# Substitutions in a nanobody against an ASCH domain-containing protein

Target, an ASCH domain-containing protein or one domain of it: MAKKTKEAKNELYLVLTKEWFDKILSGEKKEEYRDFTDFYITRLGVIDKEGDLVDTKKYDTIRFQLGYAPEAPKMIVKCEDVIIEHDEDAGDVLTSENCNFVIVLGEILEKINC

Starting nanobody: EVQVVESGGGLVQPGGSLRLSCAASGFTFSRLIGNMGWYRQAPGNQHERVAIISNSGYTKYPDSVKGRFTISRDNAKNTGYLQMNSLKSEDTAVYYCATVLVLKGYTVELYWGQGTQVTVSS

Backbone model:
């Protein structure tokens, strides 16, 4: 039946454009990227009381929504991991400033209005 | 002091195999929130990432090495590995082990060693 989690279930909510939504729905896209910004550090990172980033959040699922229309298509996707990765596309120079969050996608668990 | 030291490089014929090692000190692989990876650079080329492994065991490879290279780690030995099979002349490069550490605040540091030479030649 339902898996027991610390706060019932940890679900990440993301709104996508059609191109990216369709690629995840088809199974073509297995990773979702987000910039290493204060906004995403708060949503994807675990910050201790000293203000230091000490872990990534362990989401169970991601709820992807296609746009903002009423009754927009949605899908619930298993979250396999959230990792911090150097952005290879930042060129030949490896610097601390060129990192991303990578959300590793698992199976689609539910489809809504698709 | 954070250090990584690569070893296991050498001269090998096409079709051969090598296993590279990455010994870490000053941090532990089991506590990484970034990843550990292998990069390579041939003369005149940009660095190419050939493998990463996350703390949870997620791995990723570019098409150029997928199916031939396997990254792994042994947390008890604080050592990462790159198993390279079916080697080609195009794999000739200096191979670097690198790790992404997130330090105090949101400061991100990338640490890598001096590299180990892999030469694939008949």
């Amino acid at each position: 039946m339902a898996k027991k989690t610390k706060e019932a279930k940890n679900e990440l909510y993301l709104v996508l454009t059609k191109e990216w939504f369709d690629k995840i729905l088809s199974g073509e896209k297995k990773e979702e990227y987000r910039d290493f910004t204060d906004f995403y550090i708060t949503r994807l990172g675990v910050i201790d009381k000293e203000g230091d980033l000490v872990d990534t959040k362990k989401y169970d699922t991601i709820r992807f929504q296609l746009g903002y229309a009423p009754e927009a298509p949605k899908m619930i996707v298993k979250c396999e991991d959230v990792i911090i990765e150097h952005d290879e596309d930042a060129g030949d120079v490896l610097t601390s400033e060129n990192c991303n969050f990578v959300i590793v996608l698992g199976e689609i668990l539910e489809k809504i209005n698709c | 002091e954070v250090q990584v030291v690569e070893s296991g490089g050498g001269l090998v014929q096409p079709g051969g195999s090598l296993r590279l090692s990455c010994a870490a000190s000053g941090f532990t692989f089991s506590r990484l929130i970034g990843n550990m990876g292998w990069y390579r650079q041939a003369p005149g080329n940009q660095h190419e990432r050939v493998a990463i492994i996350s703390n949870s065991g997620y791995t990723k490879y570019p098409d150029s090495v997928k199916g031939r290279f396997t990254i792994s780690r042994d947390n008890a030995k604080n050592t990462g590995y790159l198993q390279m099979n079916s080697l080609k002349s195009e794999d000739t490069a200096v191979y670097y082990c690198a790790t992404v550490l997130v330090l105090k605040g949101y400061t991100v540091e990338l640490y890598w060693g001096q590299g180990t030479q892999v030469t694939v030649s008949s």

The site combines acidic and hydrophobic surfaces. The nanobody's CDR2 loop faces target E31, D81, I83 and E85, while CDR1 meets target L53, V54, D55 and I84. CDR3 reaches target F36, I41, I47 and L94, and framework R49 forms salt bridges with target E85 and E88.

Numbering is sequential along each chain, and residues belong to the nanobody unless marked as the target's. All structures and outcomes here are model predictions rather than experimental results.

## Round 1: S54I and K60S

With S54I and K60S, predicted affinity is sharply down. In the starting design, S54 hydrogen-bonds to target D81, and K60 forms salt bridges with target E31 and E85. Isoleucine lacks the hydroxyl and serine the charge, which may explain the loss, but the variant cannot be placed reliably. The start remains the working design.

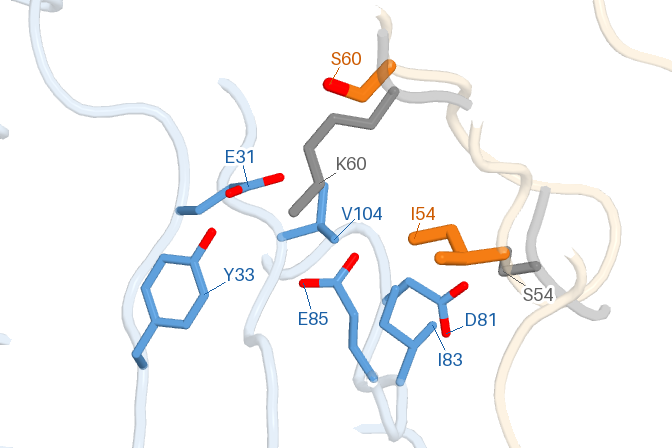
S54I and K60S laid onto the earlier pose, with old side chains gray, new ones orange, and target residues including E31, D81 and E85 blue. Throughout, dashed lines are the polar contacts of just the one model drawn; the text counts only contacts that most of the models share.

## Round 2: Y58L and K104Y

Given Y58L and K104Y, predicted binding drops steeply, and both are discarded. Y58 hydrogen-bonds to target E31 and rests against target I83 and V104, whereas K104 only grazes target D52. Losing Y58 seems the likelier cause, although no dependable pose supports that reading.

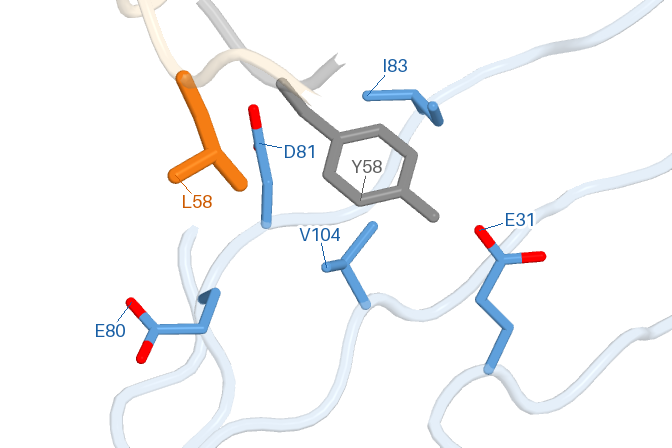
Y58L beside target E31, I83 and V104.

## Round 3: I33K and V108A

The variant with I33K and V108A is a weaker predicted binder than the working design and is set aside. I33 nestles among target L53, V54, D55 and I84. Lysine keeps only target D55 and brings its charge near target K58, probably a poor exchange for hydrophobic packing. The pose shifts, with A108 retaining target F36 but trading target S96 for L94.

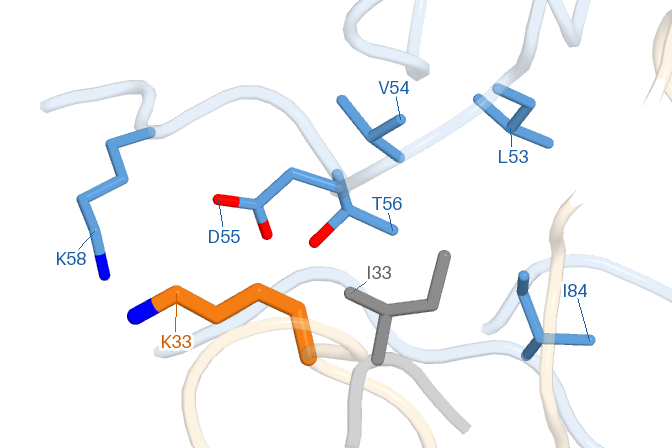
I33K among target L53, V54, D55, K58 and I84.

## Round 4: V102A and Y106F

V102A with Y106F versus the working design: the predicted advantage goes to the variant. A102 largely withdraws from target L53. The ring at 106 also leaves that residue, keeping target I41 and I47 and adding target D38 and T42. It may sit better against this helix, but neither substitution is tested alone. Both enter the working design.

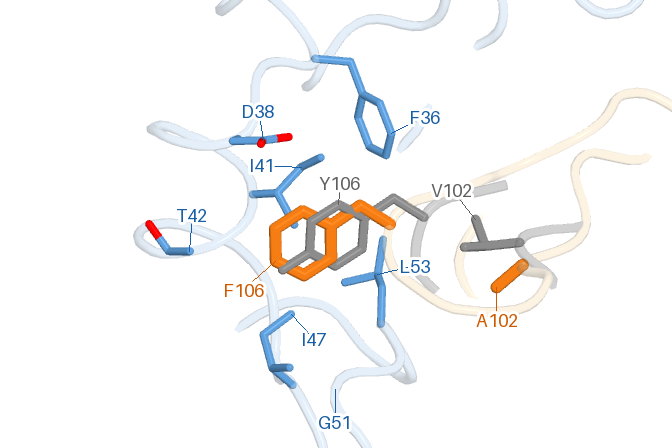
Y106F and V102A with target D38, I41, T42, I47 and L53.

## Round 5: K60R and G105V

The computed verdict on K60R with G105V is detrimental, so neither is kept. Arginine preserves both salt bridges, which points toward position 105. Glycine's backbone hydrogen-bonds to target D52 and L53; valine loses these bonds and touches target G51, while F106 leaves target D38 and T42. The loop may need glycine's flexibility.

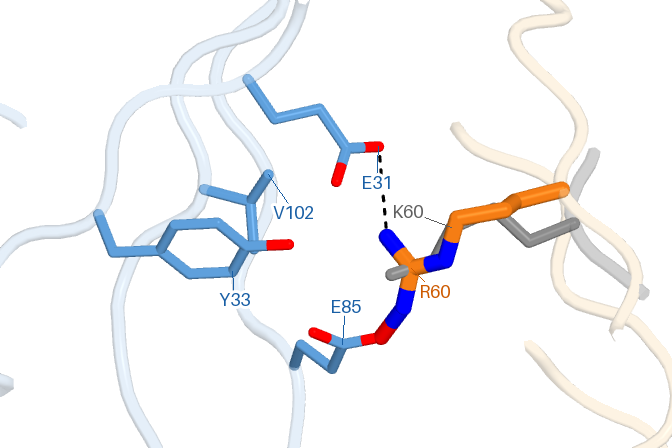
K60R near target E31, Y33 and E85.

## Round 6: G34L, S56T and L110R

Predicted affinity is far down with G34L, S56T and L110R, and the working design stands. T56 keeps the hydrogen bond to target D81, and R110 exchanges packing against target L94 for hydrogen bonds to target H86, D87, A90 and D92. L34 meets target D55 as I33 loses target L53, V54 and D55. The new polar contacts apparently cannot repay the lost packing.

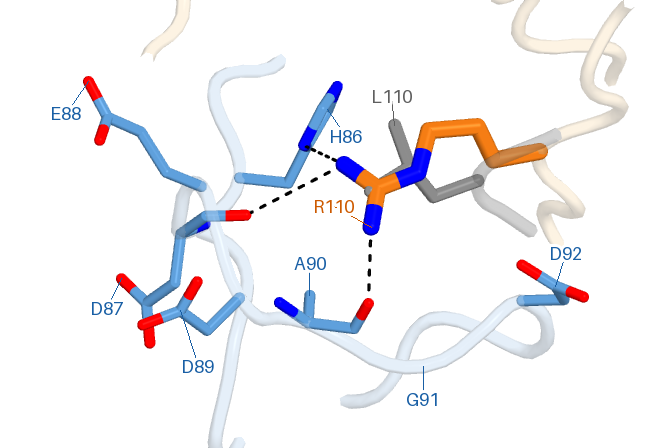
L110R alongside target H86, D87, A90 and D92.

## Round 7: I33K, G34L and S56T

Modelled binding falls steeply given I33K, G34L and S56T, and the set is dropped. T56 still bonds to target D81, and L34 lies against target D55 and I84. K33 again gives up target L53, V54 and I84, a plausible source of the loss.

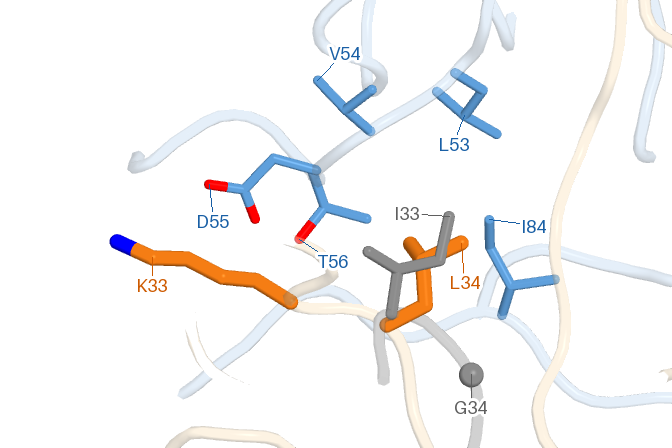
I33K and G34L facing target L53, V54, D55 and I84.

## Round 8: L32I and N55S

The variant with L32I and N55S is predicted to bind about as well as the working design, which is retained. Neither original residue has a lasting target contact. I32 gains none, and S55 merely brushes target K58 and D81, consistent with conservative changes at the rim.

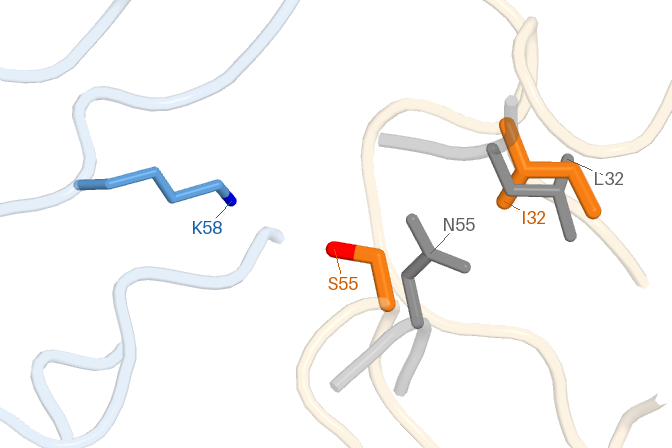
N55S and L32I with target K58.

## Round 9: G34Y and K60V

G34Y with K60V versus the working design: a large predicted advantage to the working design. Valine cannot replace lysine's salt bridges to target E31 and E85, and tyrosine adds bulk where glycine skims target I84. Either could matter, but the variant has no trustworthy pose.

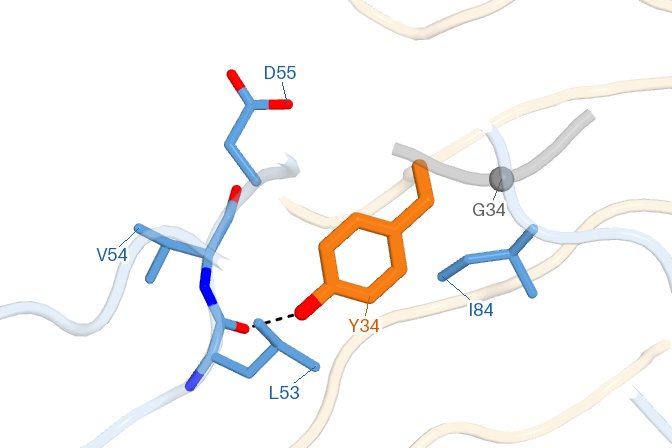
G34Y near target L53, V54, D55 and I84.

## Round 10: S54Y, K104H and F106H

Together, S54Y, K104H and F106H are computed to be severely detrimental and are not kept. They alter a small hydrogen-bonding partner of target D81, a salt bridge to target D52, and a hydrophobic ring against target I41 and I47. Without a reliable pose, the loss cannot be apportioned.

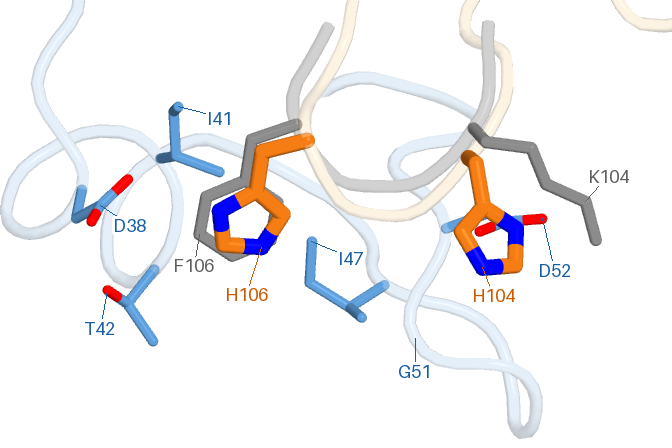
F106H and K104H with target D38, I41, T42, I47 and D52.

## Round 11: Y58D and L110Q

For Y58D with L110Q, expected affinity is sharply down, and both are discarded. Aspartate gives up tyrosine's contacts with target E31, I83 and V104 and sits near target E85, where repulsion is likely. Glutamine loses leucine's packing against target H86 and L94. The nanobody shifts, and R49 loses contacts with target E85 and H86.

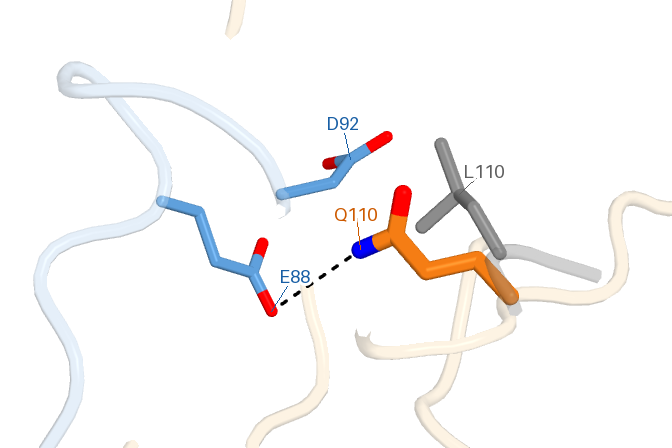
L110Q near target E88 and D92, with the old binder laid onto the new pose.

## Round 12: S56K and K60H

Given S56K and K60H, predicted binding drops, and the working design stands. K56 loses serine's hydrogen bond to target D81 and lies against target K58. In a shifted pose, H60 touches target D81, I83 and V104 instead of bridging target E31 and E85. Both changes appear to spoil the match to the acids.

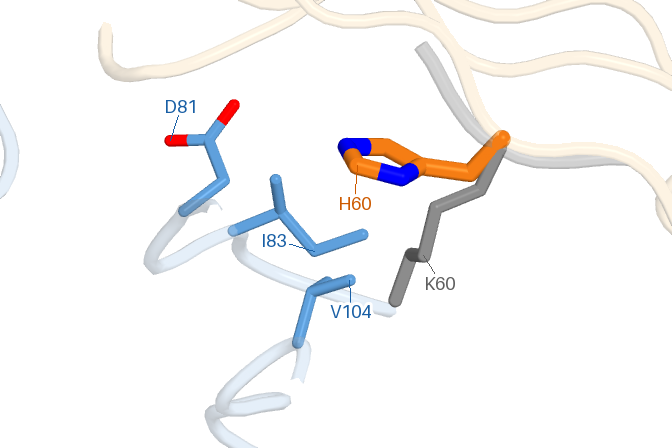
K60H with target D81, I83 and V104, the old binder overlaid on the new pose.

## Round 13: I33K, S56T and F106Y

With I33K, S56T and F106Y, the variant is a much weaker predicted binder and is set aside. T56 holds target D81, but K33 retains only target D55. Y106 loses target D38 and T42, and G105 loses its backbone bonds. The damage seems to span CDR1 and CDR3.

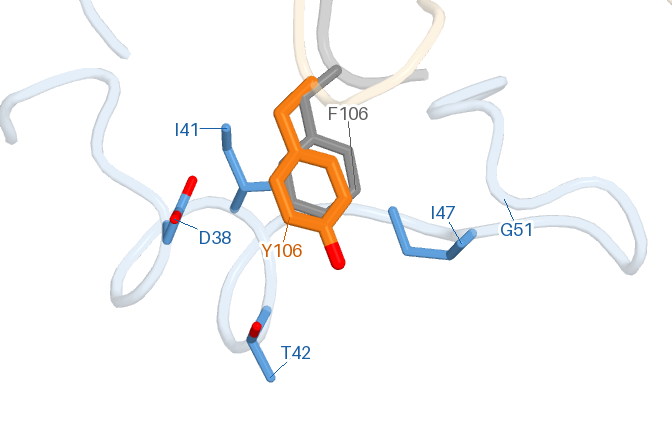
F106Y beside target D38, I41, T42 and I47.

## Round 14: I33W and G105T

Against I33W with G105T, the working design keeps a wide predicted advantage. Tryptophan makes no lasting contact where isoleucine was well packed, suggesting that shape matters as well as hydrophobicity. T105 keeps the backbone bond to target D52 but loses that to target L53, and F106 slips from target D38 and T42.

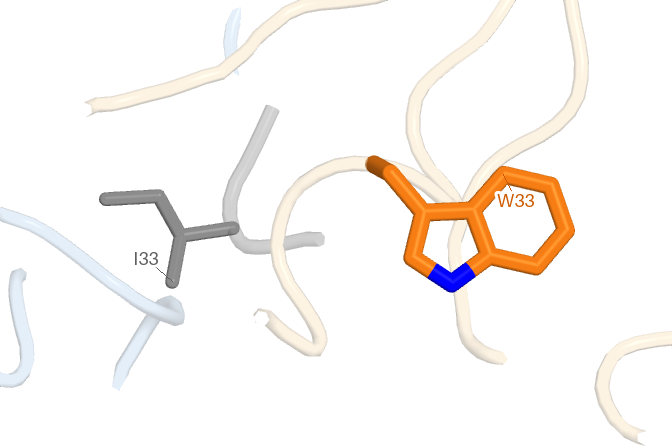
I33W, with the old binder laid onto the new pose and no target residue close enough to draw.

## Round 15: Y58K and K60L

The modelled verdict on Y58K with K60L is detrimental, and neither is carried forward. As the pose shifts, the new lysine pairs with target E80 and the leucine touches target V104. These contacts seem insufficient to replace tyrosine's packing and the salt bridges to target E31 and E85.

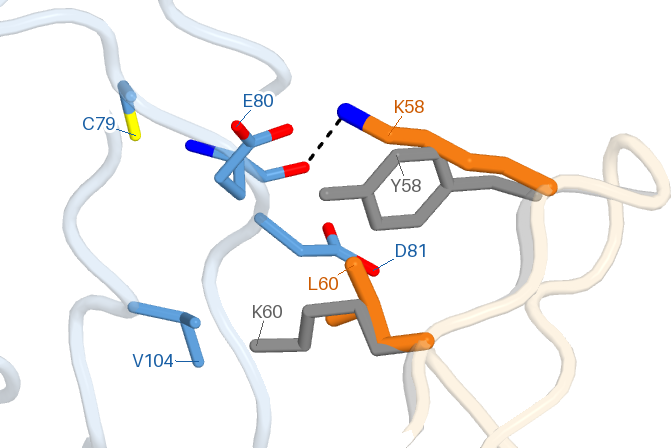
Y58K and K60L near target E80, D81 and V104, the old binder overlaid on the new pose.

## Round 16: K60N and K104N

Predicted affinity is down for K60N with K104N, so both lysines stay. K60 pairs with target E31 and E85, and K104 with target D52. The shorter, neutral asparagines hardly reach target E31 and D52, suggesting that at least one of these charges matters.

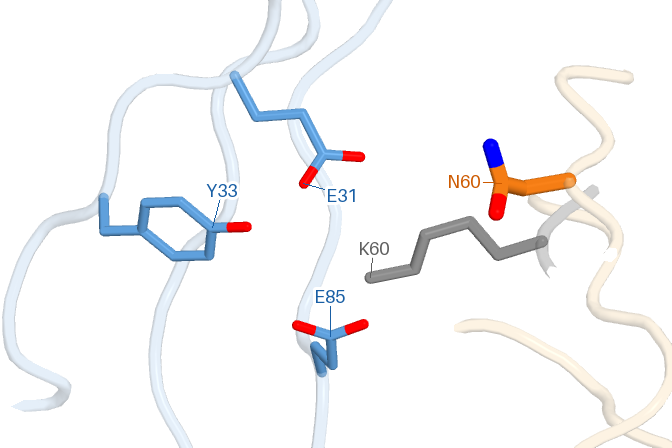
K60N facing target E31, Y33 and E85.

## Round 17: I52R and K60Y

Computed binding falls sharply given I52R and K60Y, and the pair is dropped. R52 rests on target I83 and forms a salt bridge with target E85, which isoleucine only grazed. However, Y60 has no stable partner, and Y58 loses its hydrogen bond to target E31. Moving the charge apparently leaves that acid unserved.

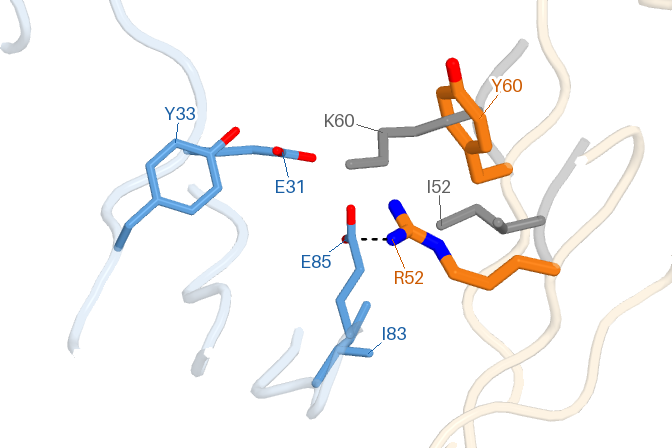
I52R and K60Y with target E31, Y33, I83 and E85.

## Round 18: V100L, F106Y and E109L

The variant with V100L, F106Y and E109L is a stronger predicted binder and becomes the working design. Where valine only brushed target H86, the longer L100 packs against target I84 and L94. Y106 keeps phenylalanine's contacts, and L109 lightly touches target D92 and V93, where glutamate had no lasting contact. Elsewhere, N55 gains a hydrogen bond to target D55, although I33 loses target L53 and I84. Added packing at 100 and one less negative charge near an acidic surface are plausible causes, but neither is isolated.

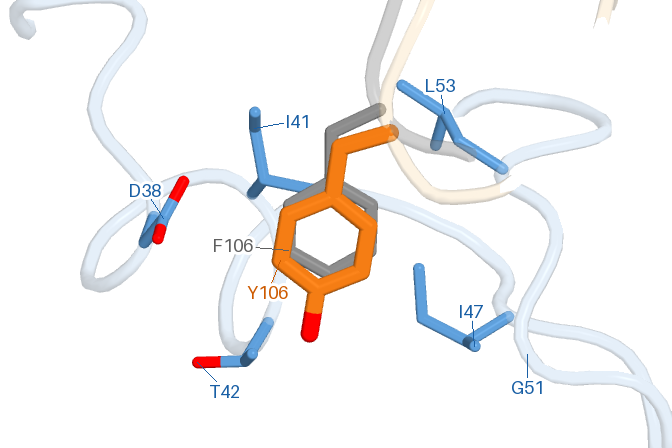
F106Y among target D38, I41, T42, I47 and L53.

## Round 19: S54R and Y106V

S54R with Y106V versus the working design: the predicted advantage lies heavily with the working design. Arginine could in principle pair with target D81 but may be too large for serine's place, and valine lacks the ring that spans target D38, I41, T42 and I47. No reliable pose emerges to test either explanation.

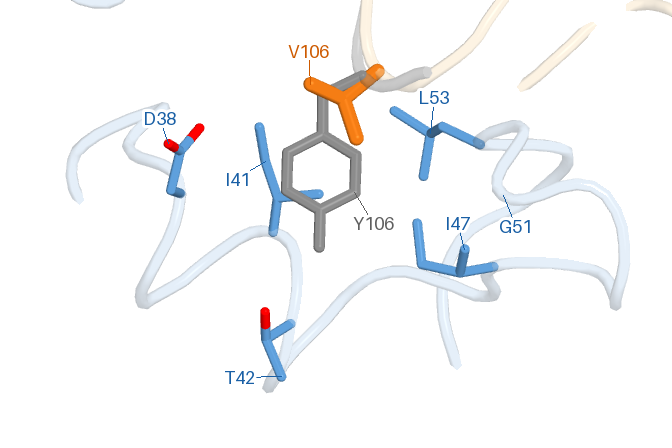
Y106V beside target D38, I41, T42 and I47.

## The final design

The best design overall comes from round 18: EVQVVESGGGLVQPGGSLRLSCAASGFTFSRLIGNMGWYRQAPGNQHERVAIISNSGYTKYPDSVKGRFTISRDNAKNTGYLQMNSLKSEDTAVYYCATLLALKGYTVLLYWGQGTQVTVSS

It differs from the start by V100L, V102A and E109L, with position 106 back at tyrosine. It is predicted to bind far better than the start, with moderate confidence in the modelled interface.

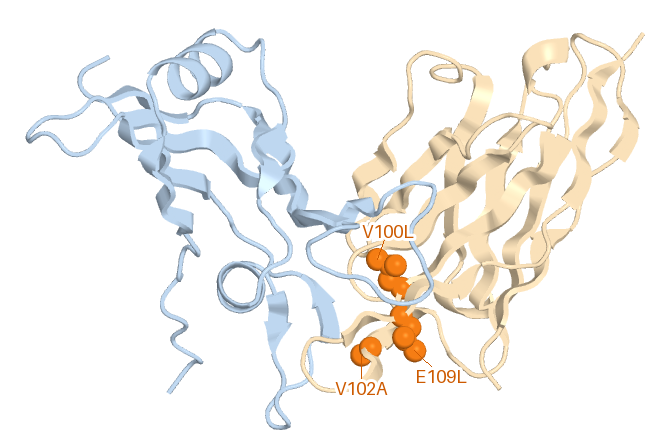
The final complex, with the target pale blue, the binder pale orange, and side chains that differ from the start as orange spheres.

## What this target wants from a binder

Because substitutions always come in groups, preferences at single positions are inferences. In CDR2, the predictions favor small hydroxyl side chains at 54 and 56 for target D81, tyrosine at 58 over target I83 and V104, and lysine at 60 between target E31 and E85. Framework R49 extends this charge pairing to target E88.

Elsewhere they favor hydrophobic side chains of fitting size: isoleucine at 33, leucine at 100 against target I84, and V108 and L110 around target L94. Position 106 suits phenylalanine or tyrosine against the target helix, with glycine at 105 supplying backbone hydrogen bonds. A102 and L109 accompany predicted gains but make little contact.

The predictions disfavor variants that remove the positive charge at 60, add bulk at 34, 54 or 105, put lysine or tryptophan at 33, lose the ring at 58 or 106, or make 110 polar. In these models, a new salt bridge does not by itself make up for lost packing or an established charge pair.